Residue replacements in a nanobody against a DUF6538 protein

The target is a DUF6538 domain-containing protein from Microvirga.

Target sequence: MVLKMASPWKDPKSGVFYLRVRVPTDLRAKVKGQTIGLPIGDKIVQAKAGETVKASLRTRDPREAKVRFSTALTALNDYWEAVRKGSQRLS

Starting nanobody, numbered sequentially along the chain: QVQLVESGGGLVQAGGSLRLSCGASGTIISKYNMGWYRQASGKQRELVASIYSYGLFVYADSVKGRFTISRDNAKNTVYLQMNSLKPEDTAVYYCKADSLSGLKLYSYWGQGTQVTVSS

Predicted starting complex, target first:
Amino acid sequence: MVLKMASPWKDPKSGVFYLRVRVPTDLRAKVKGQTIGLPIGDKIVQAKAGETVKASLRTRDPREAKVRFSTALTALNDYWEAVRKGSQRLS
Amino acid sequence: QVQLVESGGGLVQAGGSLRLSCGASGTIISKYNMGWYRQASGKQRELVASIYSYGLFVYADSVKGRFTISRDNAKNTVYLQMNSLKPEDTAVYYCKADSLSGLKLYSYWGQGTQVTVSS
């Protein structure tokens, strides 16, 4: 069974939580060469659109990390859908 | 009917700054994914910067750290602040508004504004 990267990851050195999610395989070519600014707390955290998107959640509190992760992931999934629909707008 | 009108283009020396504006009419821009694209002579139109739902931003790597997209919902306007301009930023810049409504994508483009960066 392949584990999903759909939850906050804690850096053991700093105690800071991170968002780490895979870029959908069908979208990798379309988003190559882009930097994504994720809404995390009251700031924008930038992450390259490589094989994964990795961004600090800027907190050591697991409850705050969970909320920030959910918000950022929602924004990211909406972006993925927008990219897909852009490919289908012809005809 | 949705209309997008770009302004703020012009001639500027390398290292300079410009701010582009995209005024929208016929709709409320907060309901759209807004973006700036550019097309240099003989090249394909490329994404520069965009704002998506929930406050997500996207930048081309070539402009990251130099360009900032923003919007002012009260003025129904999207901006592109361009700093540290380089000759390779020379292009026609277009504003785009995308509506994600159900199964259909509706896209609107502005007329474009020329940006020329001299060395």
């Amino acid at each position: 069974m392949v584990l999903k990267m759909a939850s906050p990851w804690k850096d053991p050195k700093s105690g800071v939580f991170y968002l780490r999610v895979r870029v959908p395989t069908d979208l990798r070519a379309k988003v190559k060469g882009q930097t994504i600014g994720l809404p995390i707390g009251d700031k924008i955290v930038q992450a390259k659109a490589g094989e994964t998107v990795k961004a600090s959640l800027r907190t050591r509190d697991p409850r705050e990390a969970k909320v920030r992760f959910s918000t950022a992931l929602t924004a990211l999934n909406d972006y993925w859908e927008a990219v897909r629909k852009g490919s289908q707008r012809l005809s | 009917q949705v209309q997008l009108v770009e302004s703020g283009g012009g001639l500027v020396q390398a290292g300079g700054s410009l701010r582009l504006s995209c005024g929208a009419s016929g709709t409320i821009i907060s309901k759209y994914n807004m973006g700036w694209y550019r097309q240099a002579s003989g090249k394909q139109r490329e994404l520069v910067a965009s704002i998506y739902s929930y406050g997500l931003f996207v930048y081309a790597d070539s402009v990251k750290g130099r360009f900032t997209i923003s919007r002012d919902n009260a003025k129904n306007t999207v901006y592109l602040q361009m700093n540290s301009l380089k000759p390779e930023d020379t292009a026609v810049y277009y504003c785009k508004a995308d509506s994600l409504s159900g199964l259909k994508l509706y896209s609107y483009w502005g007329q474009g504004t020329q940006v020329t960066v001299s060395s």

All structures and outcomes here are computed from models of the binding interface, not measured.

The first variant makes the replacements Y52F and S53R in the binder's CDR2 loop, where Y52 rests on target Y79 and A82 and S53 hydrogen-bonds to target D78. It is predicted to bind better and becomes the running best. R53 forms a salt bridge with D78, F52 adds target Q88, and binder S50 and D98 gain hydrogen bonds. Charge pairing and loss of the tyrosine hydroxyl may both help.

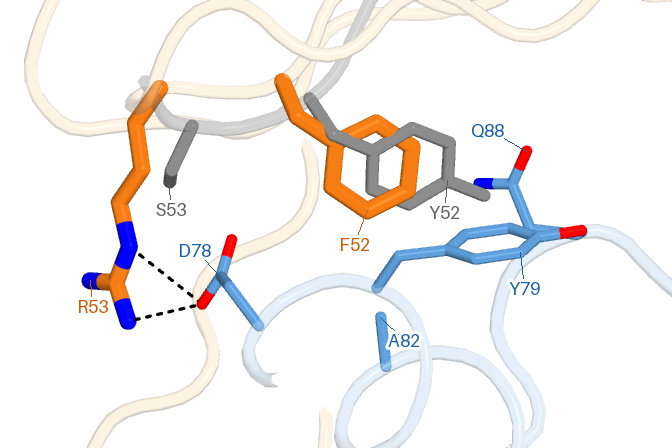
Y52F and S53R beside target D78, Y79, A82 and Q88, with old side chains gray, new ones orange and target residues blue. Each close-up shows one of several predicted models, with close polar atoms joined by dashes; the description keeps to bonds found in a majority of the models.

Next come N33D, R53T, S99I and L100Y. Binder N33 and S99 make little contact, R53 pairs with target D78, and L100 lies against target A82 and K85. The set is predicted to be severely damaging. No reliable binding geometry emerges, perhaps partly because D78 loses its partner.

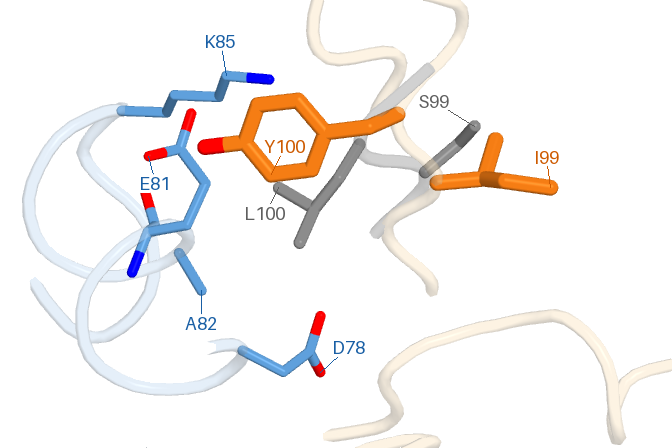
L100Y and S99I, overlaid on the earlier pose, near target E81, A82 and K85.

In CDR3, D98V and L105I replace an aspartate hydrogen-bonded to target S87 and a leucine touching target K85 and S87. Binding is predicted to weaken. V98 touches S87 and I105 keeps only K85; valine's lack of a hydrogen-bonding side chain is a plausible cost.

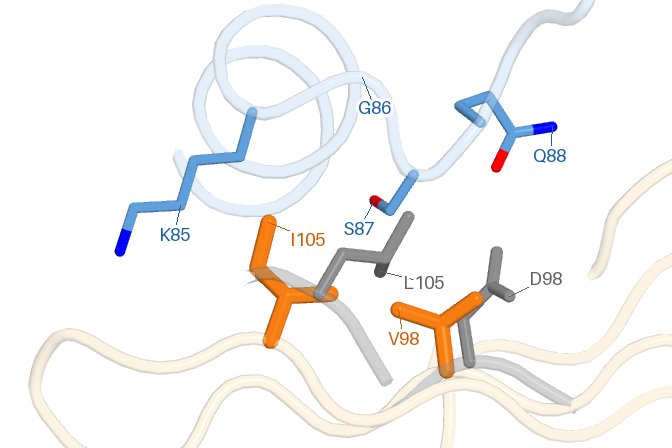
D98V and L105I beside target K85 and S87.

Y54R and L56A alter a tyrosine lying on target T74, A75 and D78 and a leucine nestled among target I36, L38, A75, L76 and Y79. The pair is predicted to be tolerated, with no clear gain, and is not kept. R54 makes a salt bridge to D78 while A56 reaches only A75, so better charge pairing may offset lost hydrophobic packing.

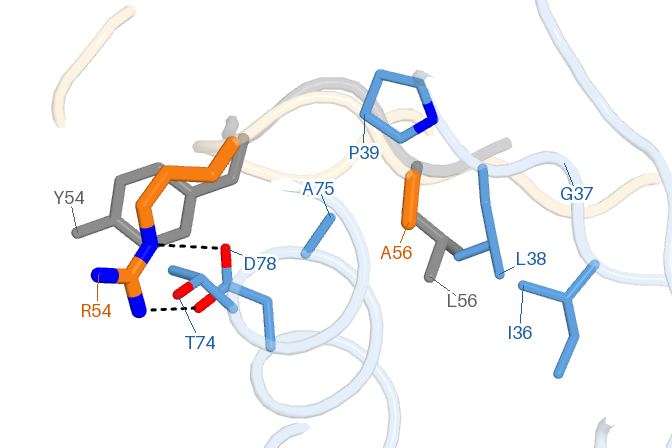
Y54R and L56A near target I36, L38, A75 and D78.

Another variant combines F52L, G55Y, F57R and L105I. Binder F52 contacts target Y79, A82 and Q88, and L105 target K85 and S87. Binder G55 skirts target G37, P39 and I44, while F57 covers I44 and bonds to G37 backbone to backbone. The variant is predicted to bind far worse. It has no dependable placement, leaving the cause open.

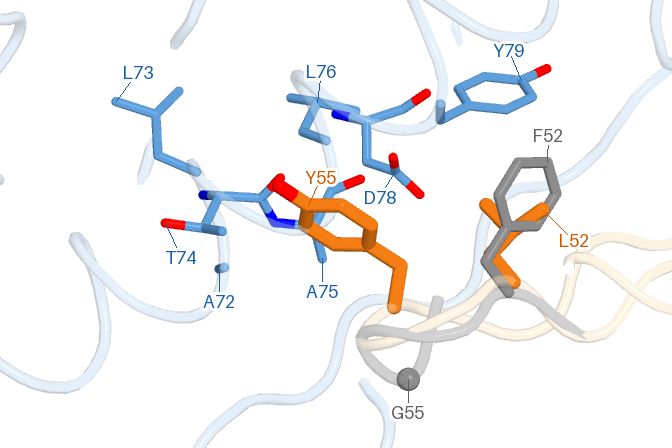
F52L and G55Y, overlaid on the earlier pose, near target A75, D78 and Y79.

S50Y and D98L replace the hydrogen-bond partners of target Q88 and S87, respectively. They are predicted to weaken binding greatly. The complex becomes uncertain, possibly because this polar loop suits small polar partners better than a bulky ring and a hydrocarbon.

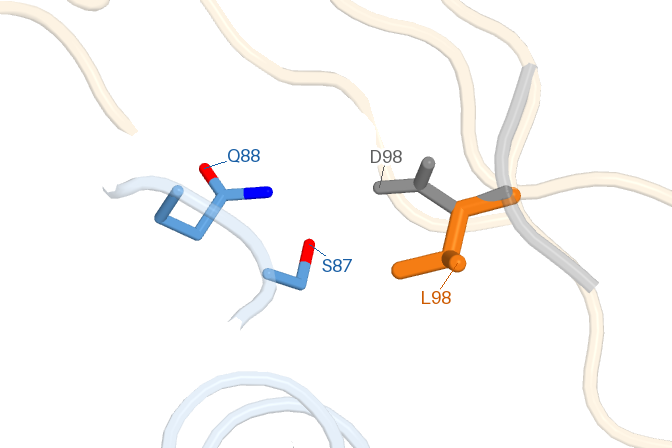
D98L, overlaid on the earlier pose, beside target S87 and Q88.

L56Q and L105V change the leucines facing the target's I36 and L76 patch and its K85 and S87. The predicted effect is very damaging. No trustworthy arrangement remains; burying a polar amide in a hydrophobic patch could be costly.

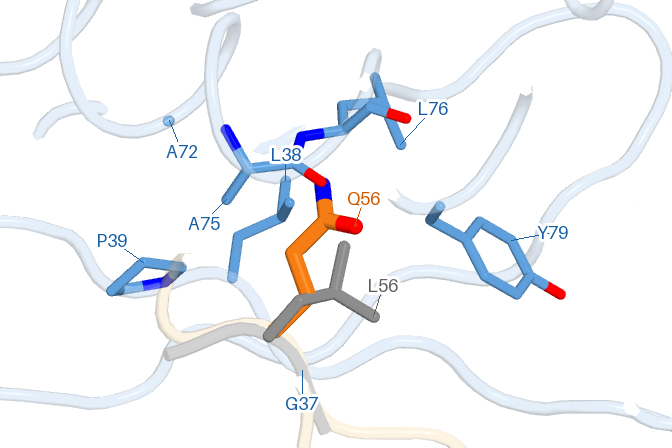
L56Q, overlaid on the earlier pose, among target L38, A75, L76 and Y79.

F57Y and V58S add hydroxyls where phenylalanine meets target I44 and valine meets target Q34 and Y79. This variant is predicted to bind worse. Y57 gains a hydrogen bond to target Q46 and S58 touches target I36 and Y79, but binder S50 and F52 lose target Q88. The new bond apparently does not repay those losses and the more polar packing at 58.

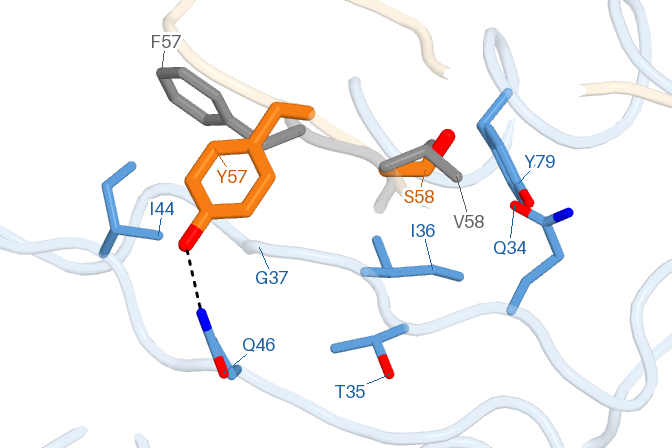
F57Y and V58S near target Q34, I44, Q46 and Y79.

S50N, G55A, V58T and L105W enlarge the lightly engaged glycine and alter the partners of target Q88, Y79 and K85. Much weaker binding is predicted. Without a credible model of the contacts, no single replacement can be blamed.

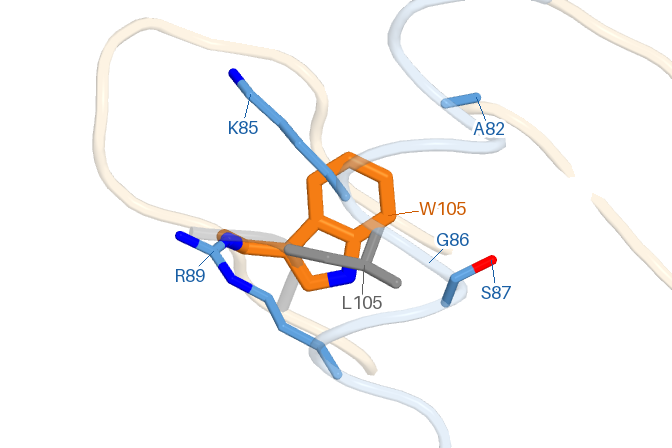
L105W near target K85, S87 and R89.

R53T, F57L, S101R and L105R change the partners of target D78, I44 and K85, along with a serine that has no stable contact. Together they are predicted to be highly damaging. The binding mode is unresolved, though losing the salt bridge and adding positive charge near target K85 and R89 are both plausible penalties.

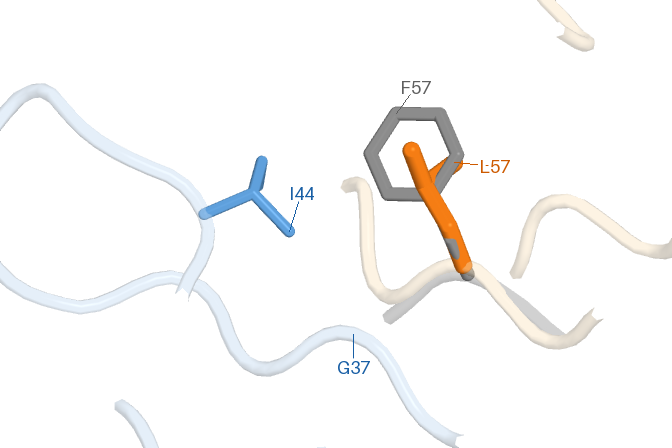
F57L, overlaid on the earlier pose, beside target G37 and I44.

L56W and V58S replace two aliphatic residues that both lean on target Y79. The pair is predicted to weaken binding sharply. The nanobody finds no convincing position; tryptophan may be too large here, and serine offers little nonpolar surface.

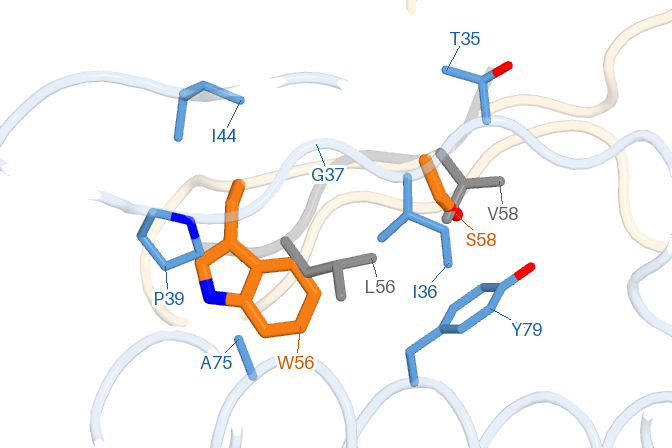
L56W and V58S near target I36, A75 and Y79.

F52Y, D98G, L100E and G102L affect binder F52 on target Y79, A82 and Q88, D98 on target S87, and L100 and G102 at target K85. The variant is predicted to bind worse. Y52 loses Q88, G98 loses S87, and L102 only grazes K85. E100 also sits close to target D78, so repulsion probably compounds the lost contacts.

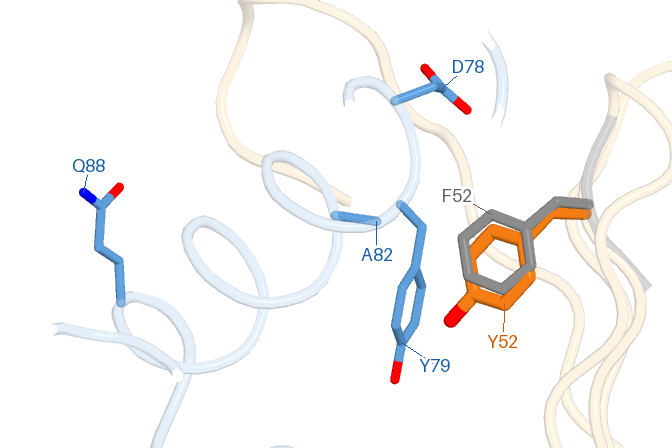
F52Y near target Y79, A82 and Q88.

V58P and D98E replace the valine against target Q34 and Y79 and lengthen the aspartate bonded to target S87. A large loss of binding is predicted. No pose is well supported; proline may distort the binder strand whose neighboring residues bond to the target backbone.

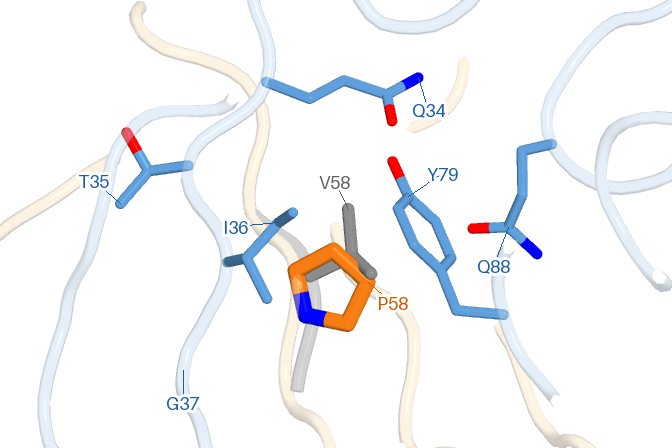
V58P, overlaid on the earlier pose, near target Q34, T35, G37 and Y79.

G55D, L56F, F57M and L100E rework the stretch facing target I36, G37 and I44, plus the leucine on target A82 and K85. They are predicted to be strongly damaging. The contacts cannot be established, although acids beside nonpolar surface or target D78 could contribute.

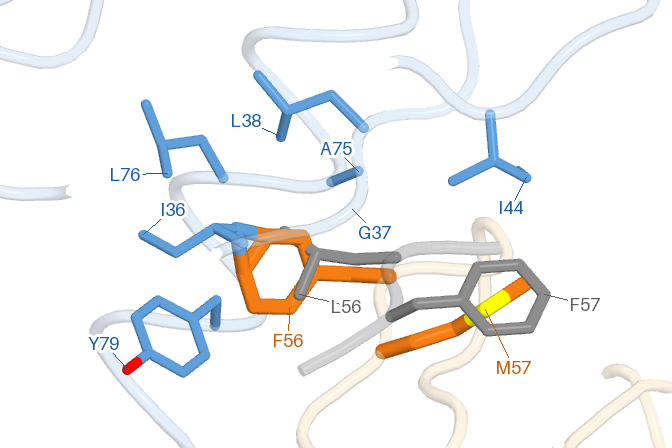
L56F and F57M near target I36, I44, L76 and Y79.

N33F and G55S change residues at the margin: N33 brushes target D78 and A82, and G55 target G37, P39 and I44. Binding is predicted to be much worse. No reliable complex results, and the sparse original contacts do not explain why.

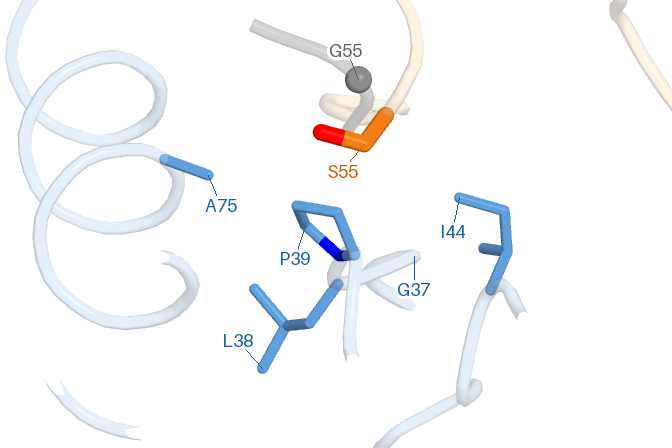
G55S near target G37, P39 and I44.

F57L and L103G shrink the phenylalanine on target I44 and a leucine that scarcely reaches target K85. The pair is predicted to be advantageous and joins the running best. L57 preserves the I44 contact and the backbone bond to target G37, while G103 takes over from binder G102 in hydrogen-bonding to K85. Leucine seems sufficient at 57, and glycine may let CDR3 settle more comfortably.

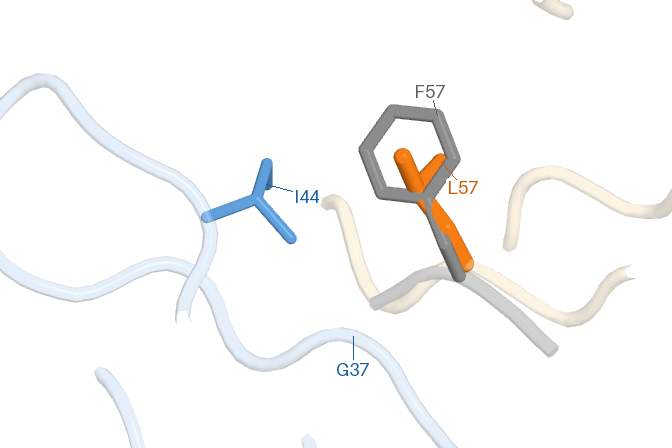
F57L beside target G37 and I44.

N33D, R53T, Y54R and L100I follow. Binder N33 is marginal, R53 pairs with target D78, Y54 covers target T74, A75 and D78, and L100 meets target E81, A82 and K85. The set is predicted to strengthen binding and is carried forward. R54 now supplies the salt bridge while lying along T74 and A75, I100 keeps E81 and K85, and D33 and T53 make no lasting contact. N33D and R53T also appear in an earlier, much poorer variant, so providing another arginine for D78 may be what accommodates them here.

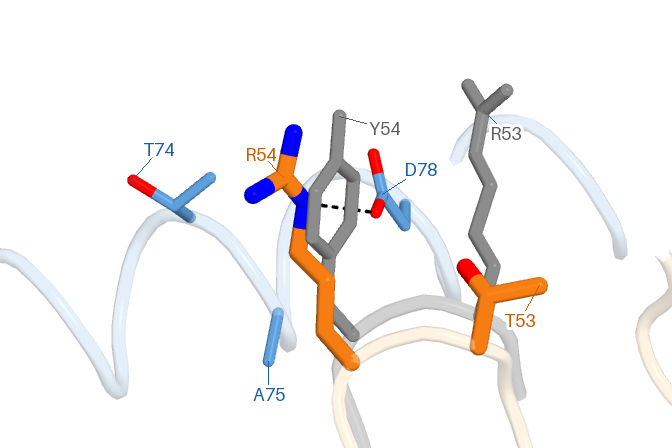
Y54R and R53T beside target T74, A75 and D78.

L57W and Y59T alter residues whose backbones bond to target G37 and T35, with L57 also touching target I44. They are predicted to weaken binding. Both backbone bonds survive and W57 spreads across more of the target strands, but binder D61 loses contacts with target Q34 and T35. The larger ring may shift the neighboring fit.

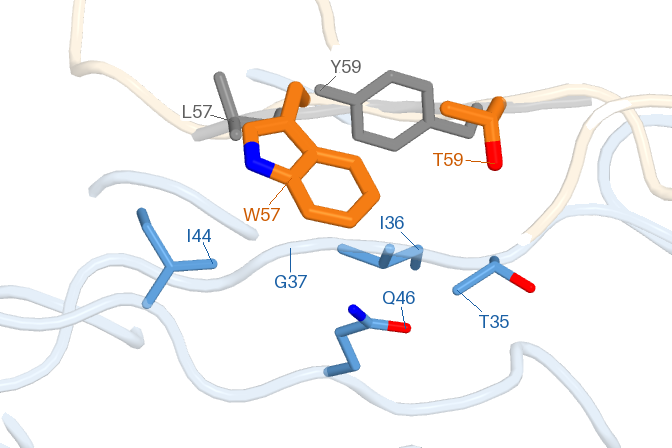
L57W and Y59T near target T35, G37, I44 and Q46.

I100T and L105I replace an isoleucine on target E81 and K85 and a leucine on target K85, G86 and S87. This pair is predicted to be damaging. T100 disengages, I105 shifts to target A82, K85 and R89, and binder Y37 and L47 lose target Q88. Reduced nonpolar surface and altered branching probably unsettle this edge.

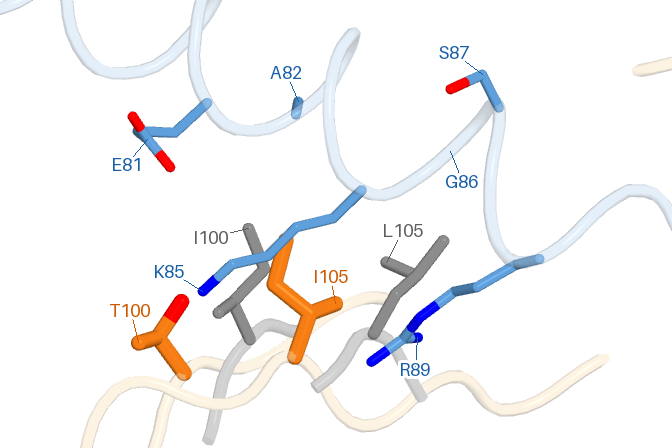
I100T and L105I near target E81, K85, S87 and R89.

The best design overall carries N33D, Y52F, S53T, Y54R, F57L, L100I and L103G, and is predicted to bind far better than the starting nanobody.

Its sequence: QVQLVESGGGLVQAGGSLRLSCGASGTIISKYDMGWYRQASGKQRELVASIFTRGLLVYADSVKGRFTISRDNAKNTVYLQMNSLKPEDTAVYYCKADSISGGKLYSYWGQGTQVTVSS

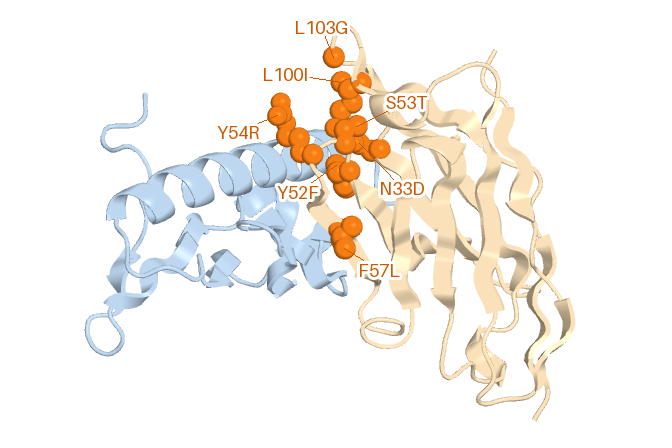
The final complex, with the target pale blue, the binder pale orange and side chains that differ from the start as orange spheres.

Because replacements always come in groups, preferences at single positions are inferences. The predictions favor a binder whose CDR2 lays nonpolar side chains across the target's helix and strands: F52, L56 and V58 around target Y79, and leucine or phenylalanine at 57 on target I44. Binder positions 57, 59 and 61 anchor this surface through backbone bonds to target G37, T35 and G33. Target D78 favors an arginine partner, supplied from binder position 53 or, in the best design, 54. Toward the target's end, the models favor short polar groups at binder 50 and 98 for target Q88 and S87, with leucine or isoleucine at 100, glycine at 103 and leucine at 105 around target K85.

The predictions disfavor variants that leave target D78 unpaired, give binder G55 a side chain, put an aromatic ring or amide at 56, put a polar residue or proline at 58, or place an acid at 100. Every variant that replaces binder S50, D98 or L105 is also predicted to bind worse.